The binder covered a surface of the YjbR protein where strands, loops and short stretches of helix come together. Isoleucine, tyrosine, methionine and cysteine gave this surface its nonpolar patches, and several arginines and lysines lent it positive charge.

Target sequence: MVTAEDVREIATSLPRTVERLVRDRVKFNVGRIVYATLSRDERTMGCGFPKEERDAVIDAEPGKFAMPGVGDQRYHWIHVDLAAIDKDELRELVTDAWRMCTPKTVVREYDARPASPSR

The starting design, a helical minibinder of 92 residues: DDLEEERKEVMDEIFLGFMRVLEENAEKFSEEDLAEMKKRKDRAEDKVLDVAVRVNKNDDLSEAEVRRIMLKAMEKLRKSTKEILEEFLSRN

All structures were computed, and the effects on binding are predictions that no experiment has checked.

At the start, binder Asp12 in helix 1 and Glu45 in helix 2 formed salt bridges with target Arg74, while binder Lys8 and Leu49 lay against target Tyr75. Farther along helix 2, binder Asn56 hydrogen-bonded to the target backbone. Each variant below carried one or more replacements in the binder and was compared with the reference, the best design up to that point.

## Variant 1: E4V/M11E

E4V/M11E ranked about level with the starting design, which remained the reference. In the binder's N-terminal loop, Val4 rested on target Arg32 as Glu4 had. In helix 1, Met11 had grazed target Arg74, whereas Glu11 hydrogen-bonded to target Tyr75. Binder Glu5 also gained salt bridges to target Arg23 and Lys27, yet these added polar contacts brought no net benefit.

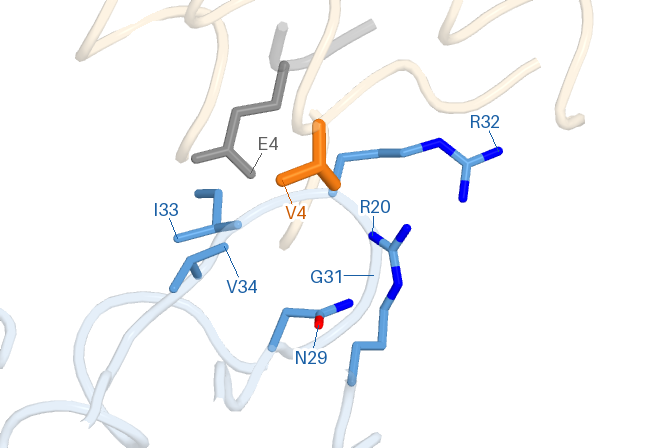
E4V is shown near target Arg32, Ile33 and Val34, with the old side chain gray, the new one orange and target residues blue. The close-ups each come from a single predicted structure, whose polar contacts are dashed; only those that persist from model to model count as bonds in the text.

## Variant 2: E4K/D59L

E4K/D59L ranked far lower and was discarded. Binder Glu4 had touched target Arg32, and the loop residue Asp59 had formed a salt bridge with target Arg16. The variant could not be placed reliably on the target. Removing acids near two arginines plausibly weakened the predicted attraction, although neither replacement was tested alone.

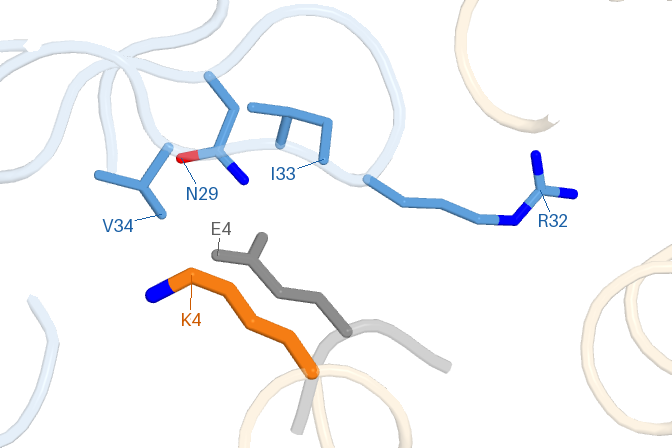
E4K is shown with target Asn29, Arg32, Ile33 and Val34.

## Variant 3: E5M

E5M ranked higher and became the reference. Glu5, in the binder's N-terminal loop, had held no steady contact, and Met5 only brushed target Val22 and Arg23. Such light contact does not readily explain the gain.

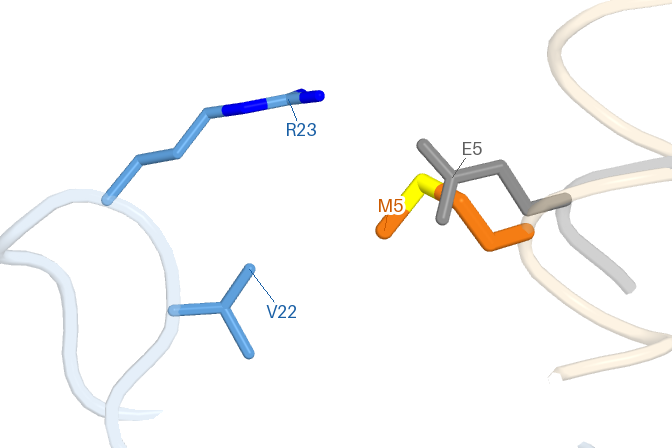
E5M is shown beside target Val22 and Arg23.

## Variant 4: V53Y

With V53Y the design ranked better, and the replacement was carried forward. Val53 in helix 2 had scarcely reached target Ile33 and Met100, but Tyr53 packed against both and against target Cys101. The larger aromatic side chain probably spanned a gap to this nonpolar patch that valine was too short to fill.

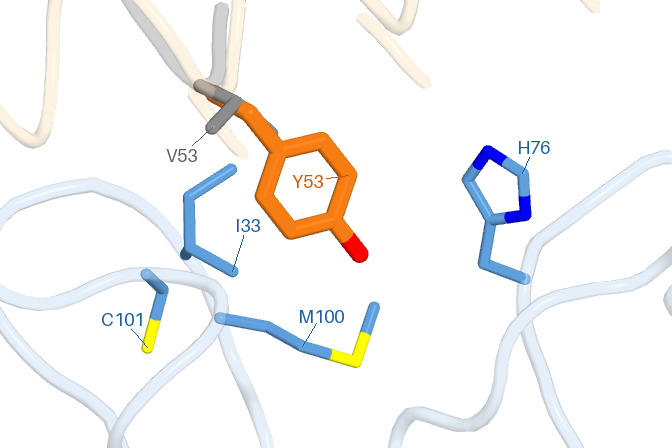
V53Y is shown among target Ile33, His76, Met100 and Cys101.

## Variant 5: D46Y/K57D

The helix 2 pair D46Y/K57D ranked far worse and was dropped. Binder Asp46 gave up a salt bridge with target Lys51, and Tyr46 instead lay against target Lys51, Glu52 and His76. Binder Lys57 had covered target Met100, Cys101 and Thr102, whereas Asp57 paired with target Arg16 and touched Val30, Gly31 and Pro103. The new contacts apparently did not compensate for the old, though the loss cannot be assigned to either replacement.

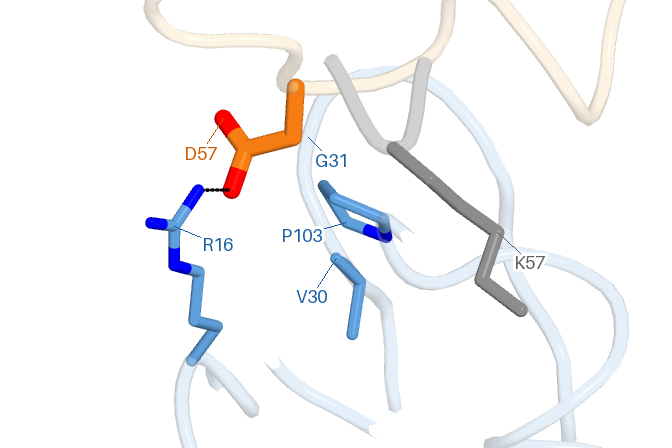
K57D is shown with target Arg16, Val30, Gly31 and Pro103, with the old binder laid onto the new pose.

## Variant 6: L3E/N56H

L3E/N56H ranked far below the reference and was not kept. Binder Leu3 had only skimmed target Arg32, but Asn56 had hydrogen-bonded to the backbone of target Val30, Arg32 and Cys101. No dependable pose emerged for the variant. A histidine ring may be unable to reproduce the bonding geometry of the small amide, although a contribution from Glu3 cannot be excluded.

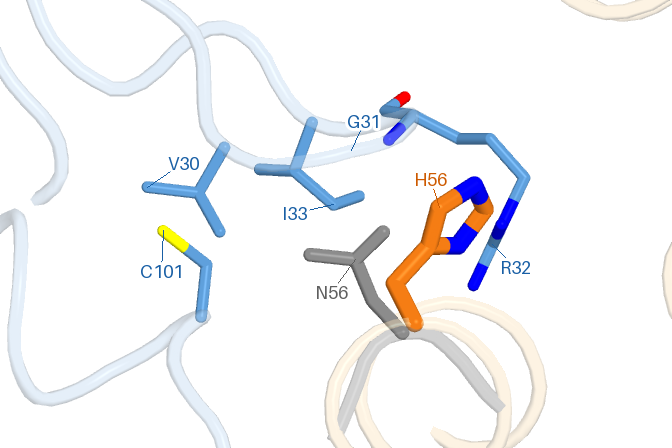
N56H is shown near target Val30, Arg32, Ile33 and Cys101, with the variant laid onto the earlier design's pose.

## Variant 7: N56V/V66D

N56V/V66D ranked much lower, leaving the reference in place. Binder Val56 touched target Ile33 and Cys101, but its side chain could not make the hydrogen bonds of asparagine. In helix 3, Asp66 kept the contact of Val66 with target Arg32 and added a salt bridge. The lost bonds to the target backbone seem the likelier cause, as in the preceding variant, but neither variant isolated position 56.

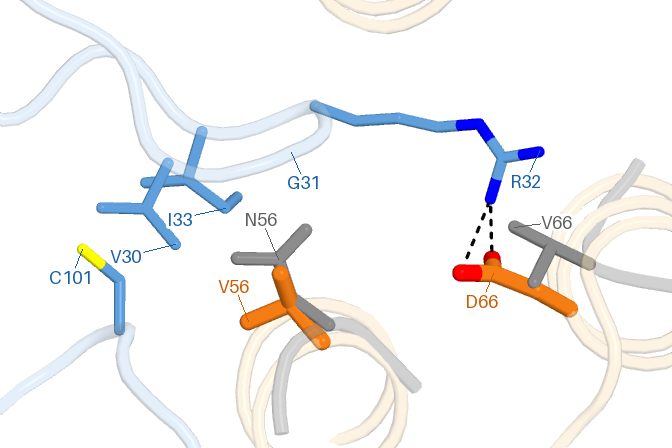
N56V/V66D is shown with target Val30, Gly31, Arg32, Ile33 and Cys101.

## Variant 8: E45D

E45D left the ranking essentially unchanged and was not adopted. Shorter by a methylene group, binder Asp45 lost the salt bridge that Glu45 had made with target Arg74 and barely reached that residue. This suggests that the bridge contributed little, perhaps because binder Asp12 already supplied the arginine with a countercharge.

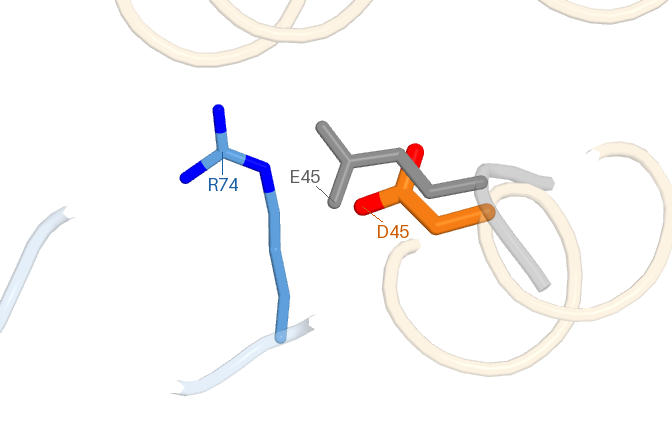
E45D is shown beside target Arg74.

## Variant 9: M5V

M5V ranked on a par with the reference, so methionine stayed. Binder Met5 had lightly touched target Arg23, and Val5 made no lasting contact. The earlier benefit of E5M may therefore have come more from removing glutamate than from any contact peculiar to methionine.

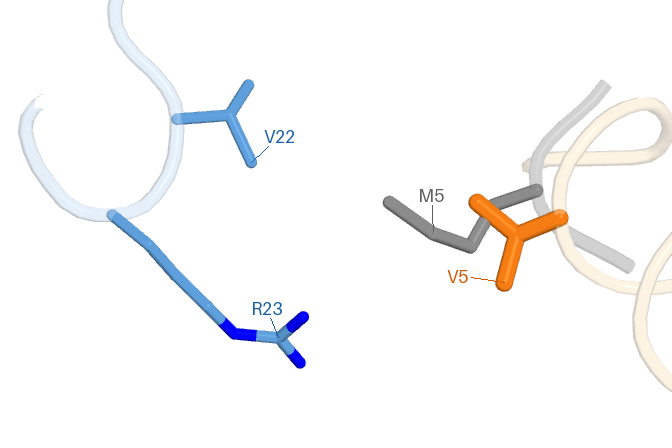
M5V is shown near target Val22 and Arg23.

## Variant 10: D12P

D12P ranked far worse and was rejected. Binder Asp12 had formed both a salt bridge with target Arg74 and a hydrogen bond with target Tyr75, while Pro12 had no steady partner. The binder shifted, and its Lys8 lost contact with target Tyr75. Proline lacks a carboxylate and also the backbone NH used in helical hydrogen bonding, so lost contacts and a disturbed helix 1 could both have contributed.

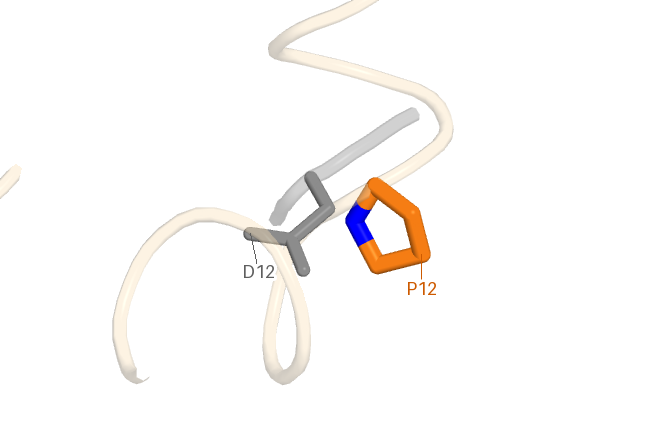
D12P is shown with the old binder laid onto the new pose and no target residue close enough to draw.

## Variant 11: K8F

With K8F, in helix 1, the design ranked much lower, and lysine was retained. Binder Lys8 had lain against target Tyr75, but Phe8 met target Arg32 and Ile33 in a shifted pose, which also brought binder Lys41 near the like charge of target Arg74. The ring seems to have favored another site at the expense of the wider interface.

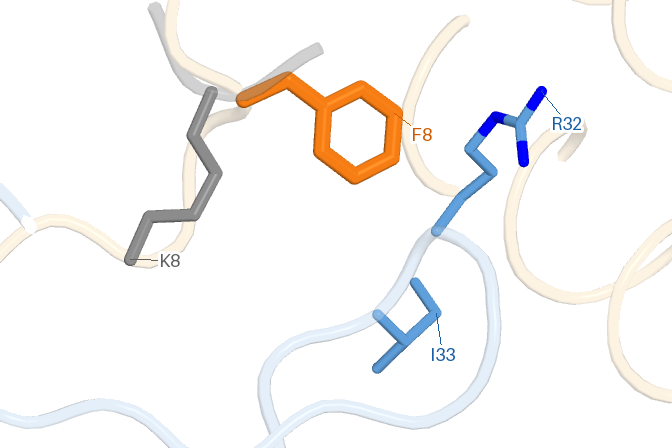
K8F is shown with target Arg32 and Ile33, with the old binder laid onto the new pose.

## Variant 12: D46L/Y53Q

D46L/Y53Q ranked far lower and was set aside. Binder Leu46 touched target Lys51 and His76 but could not keep the salt bridge from Asp46 to that lysine. Binder Gln53 merely grazed target Met100, where Tyr53 had covered Ile33, Met100 and Cys101. A charge pair and aromatic packing disappeared together, and either loss might account for the result.

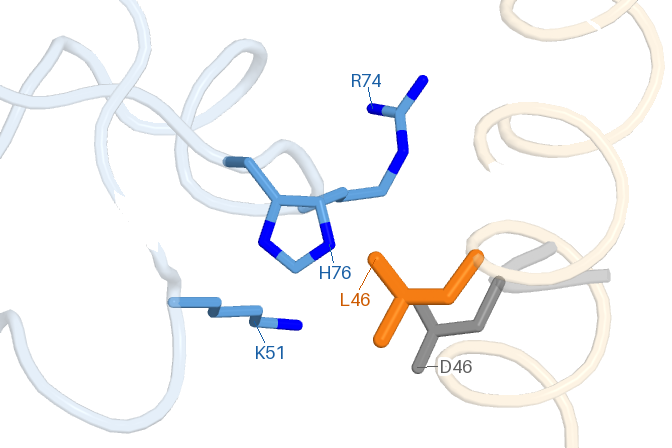
D46L is shown with target Lys51, Arg74 and His76.

## Variant 13: M5Y

M5Y ranked about the same as the reference and was not carried forward. Binder Tyr5 packed against target Val22 and Arg23 and hydrogen-bonded to the arginine, which Met5 had only brushed. Methionine, valine and tyrosine thus ranked alike despite different contacts, suggesting that this part of the target offered little reward.

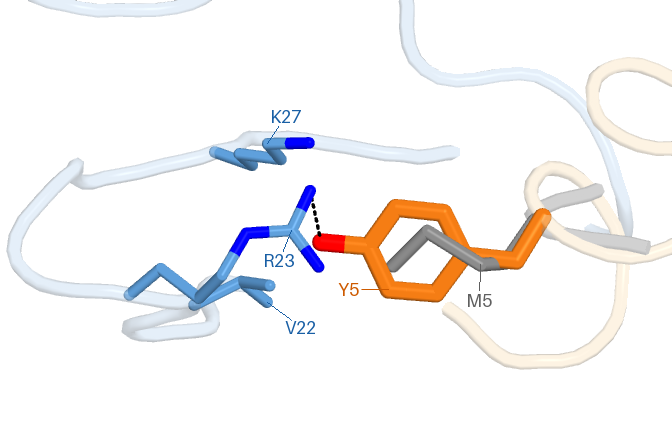
M5Y is shown with target Val22, Arg23 and Lys27.

## Variant 14: E45F

E45F ranked better and gave the new reference. Binder Phe45 exchanged the glutamate's salt bridge with target Arg74 for packing against both Arg74 and Tyr75. An aromatic ring can lie along the aliphatic chain or flat guanidinium group of arginine, as well as against another ring. Since E45D had suggested that the bridge was dispensable, this packing was probably gained at little cost.

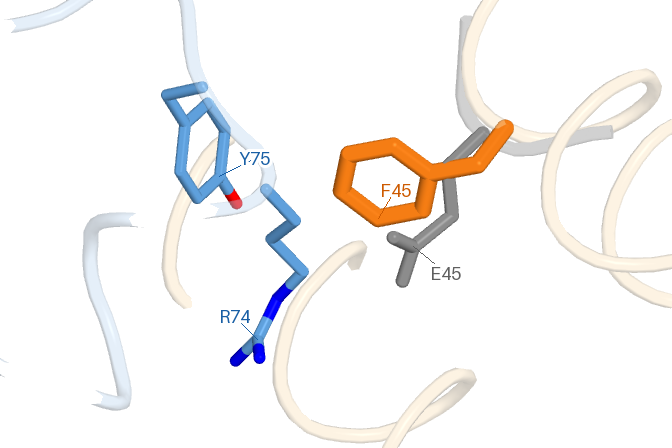
E45F is shown beside target Arg74 and Tyr75.

## Variant 15: R7F/A52S

R7F/A52S ranked higher, and both replacements entered the reference. In the binder's N-terminal loop, Arg7 had grazed target Arg32, while Phe7 had no steady contact. In helix 2, Ser52 touched target Ile33 as lightly as Ala52 had. These local contacts do not explain the gain. Elsewhere, binder Leu3 and Glu4 left target Arg32, and binder Asp1 reached target Gly69 and Gly71. A repositioned loop may have helped, but neither replacement can be credited alone.

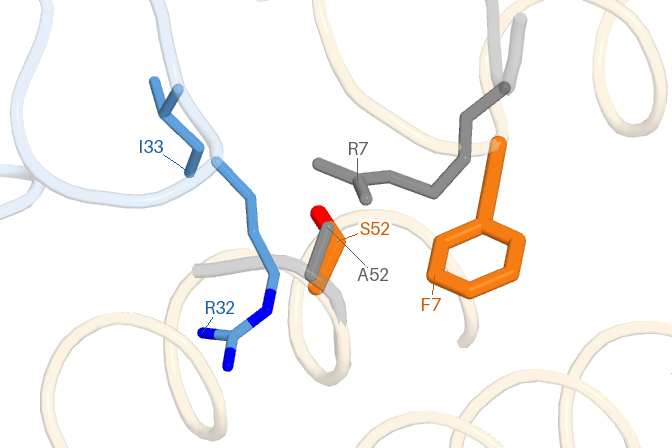
R7F/A52S is shown with target Arg32 and Ile33.

## Variant 16: Y53R

Y53R ranked far worse, so tyrosine was kept. Binder Tyr53 had nestled against target Ile33, His76, Met100 and Cys101, and with Arg53 the placement of the binder became uncertain. A flexible, charged side chain probably suited this largely nonpolar patch poorly. Taken with the valine and glutamine designs, the result pointed to a preference for a broad aromatic surface.

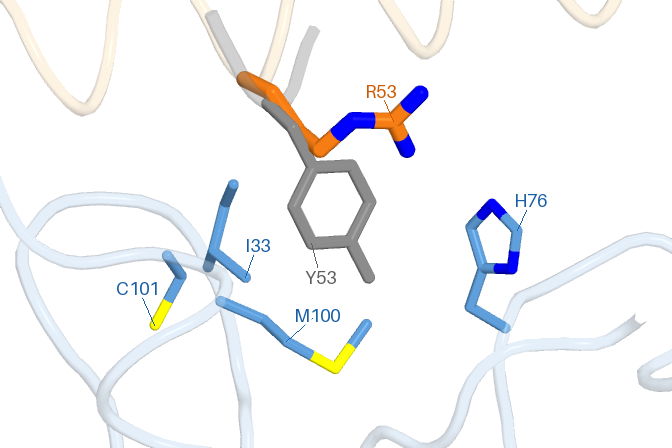
Y53R is shown among target Ile33, His76, Met100 and Cys101.

## Variant 17: E63Y

E63Y, in helix 3, ranked much lower and was discarded. In the reference, binder Glu63 had only just touched target Arg32, and Tyr63 made no stable contact. Binder Asp1 also lost its hold on target Gly69 and Gly71. Negative charge near the arginine may have mattered, but the contacts at position 63 do not account for so large a fall.

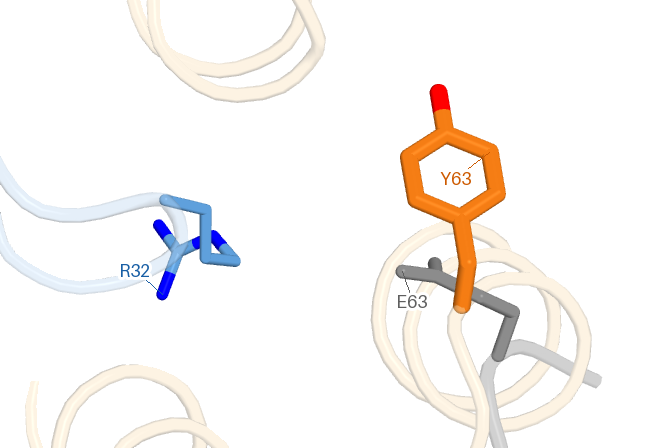
E63Y is shown near target Arg32.

## The final design and the target's preferences

The best design was variant 15, which carried E5M/R7F/E45F/A52S/V53Y. It ranked far higher than the starting design, and its interface was predicted with confidence.

Final sequence: DDLEMEFKEVMDEIFLGFMRVLEENAEKFSEEDLAEMKKRKDRAFDKVLDVSYRVNKNDDLSEAEVRRIMLKAMEKLRKSTKEILEEFLSRN

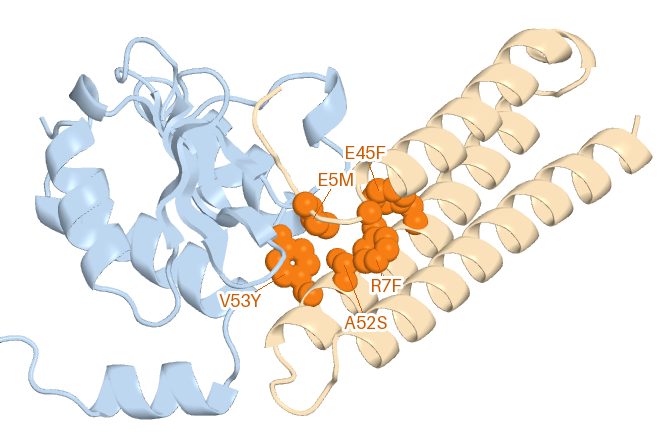
The whole final complex is shown with the target pale blue, the binder pale orange and the side chains that differ from the start as orange spheres.

The predictions favored aromatic side chains at two positions on binder helix 2, each supported by a single replacement: Tyr53 against target Ile33, His76, Met100 and Cys101, and Phe45 against target Arg74 and Tyr75. Binder Phe15 and Leu49 added packing around the latter site. In helix 1, the preference was to keep the carboxylate of Asp12, bonded to target Arg74 and Tyr75, and the long basic chain of Lys8, which lay on target Tyr75 and in the final model paired with target Asp72.

The rankings also supported keeping the binder's Asn56 amide against the target backbone, its acids Asp46 and Asp59 opposite target Lys51 and Arg16, and its Lys57 along target Met100 to Thr102, although this evidence came only from paired replacements. The binder's N-terminal loop lay across the target in the final model, but its contacts varied between designs, and position 5 accepted methionine, valine or tyrosine about equally.

The changes to avoid, by these predictions, were proline at binder position 12, phenylalanine at 8, arginine at 53 and tyrosine at 63. Aromatic rings were thus favored selectively, most clearly where helix 2 could press them onto the target while the surrounding polar anchors stayed in place.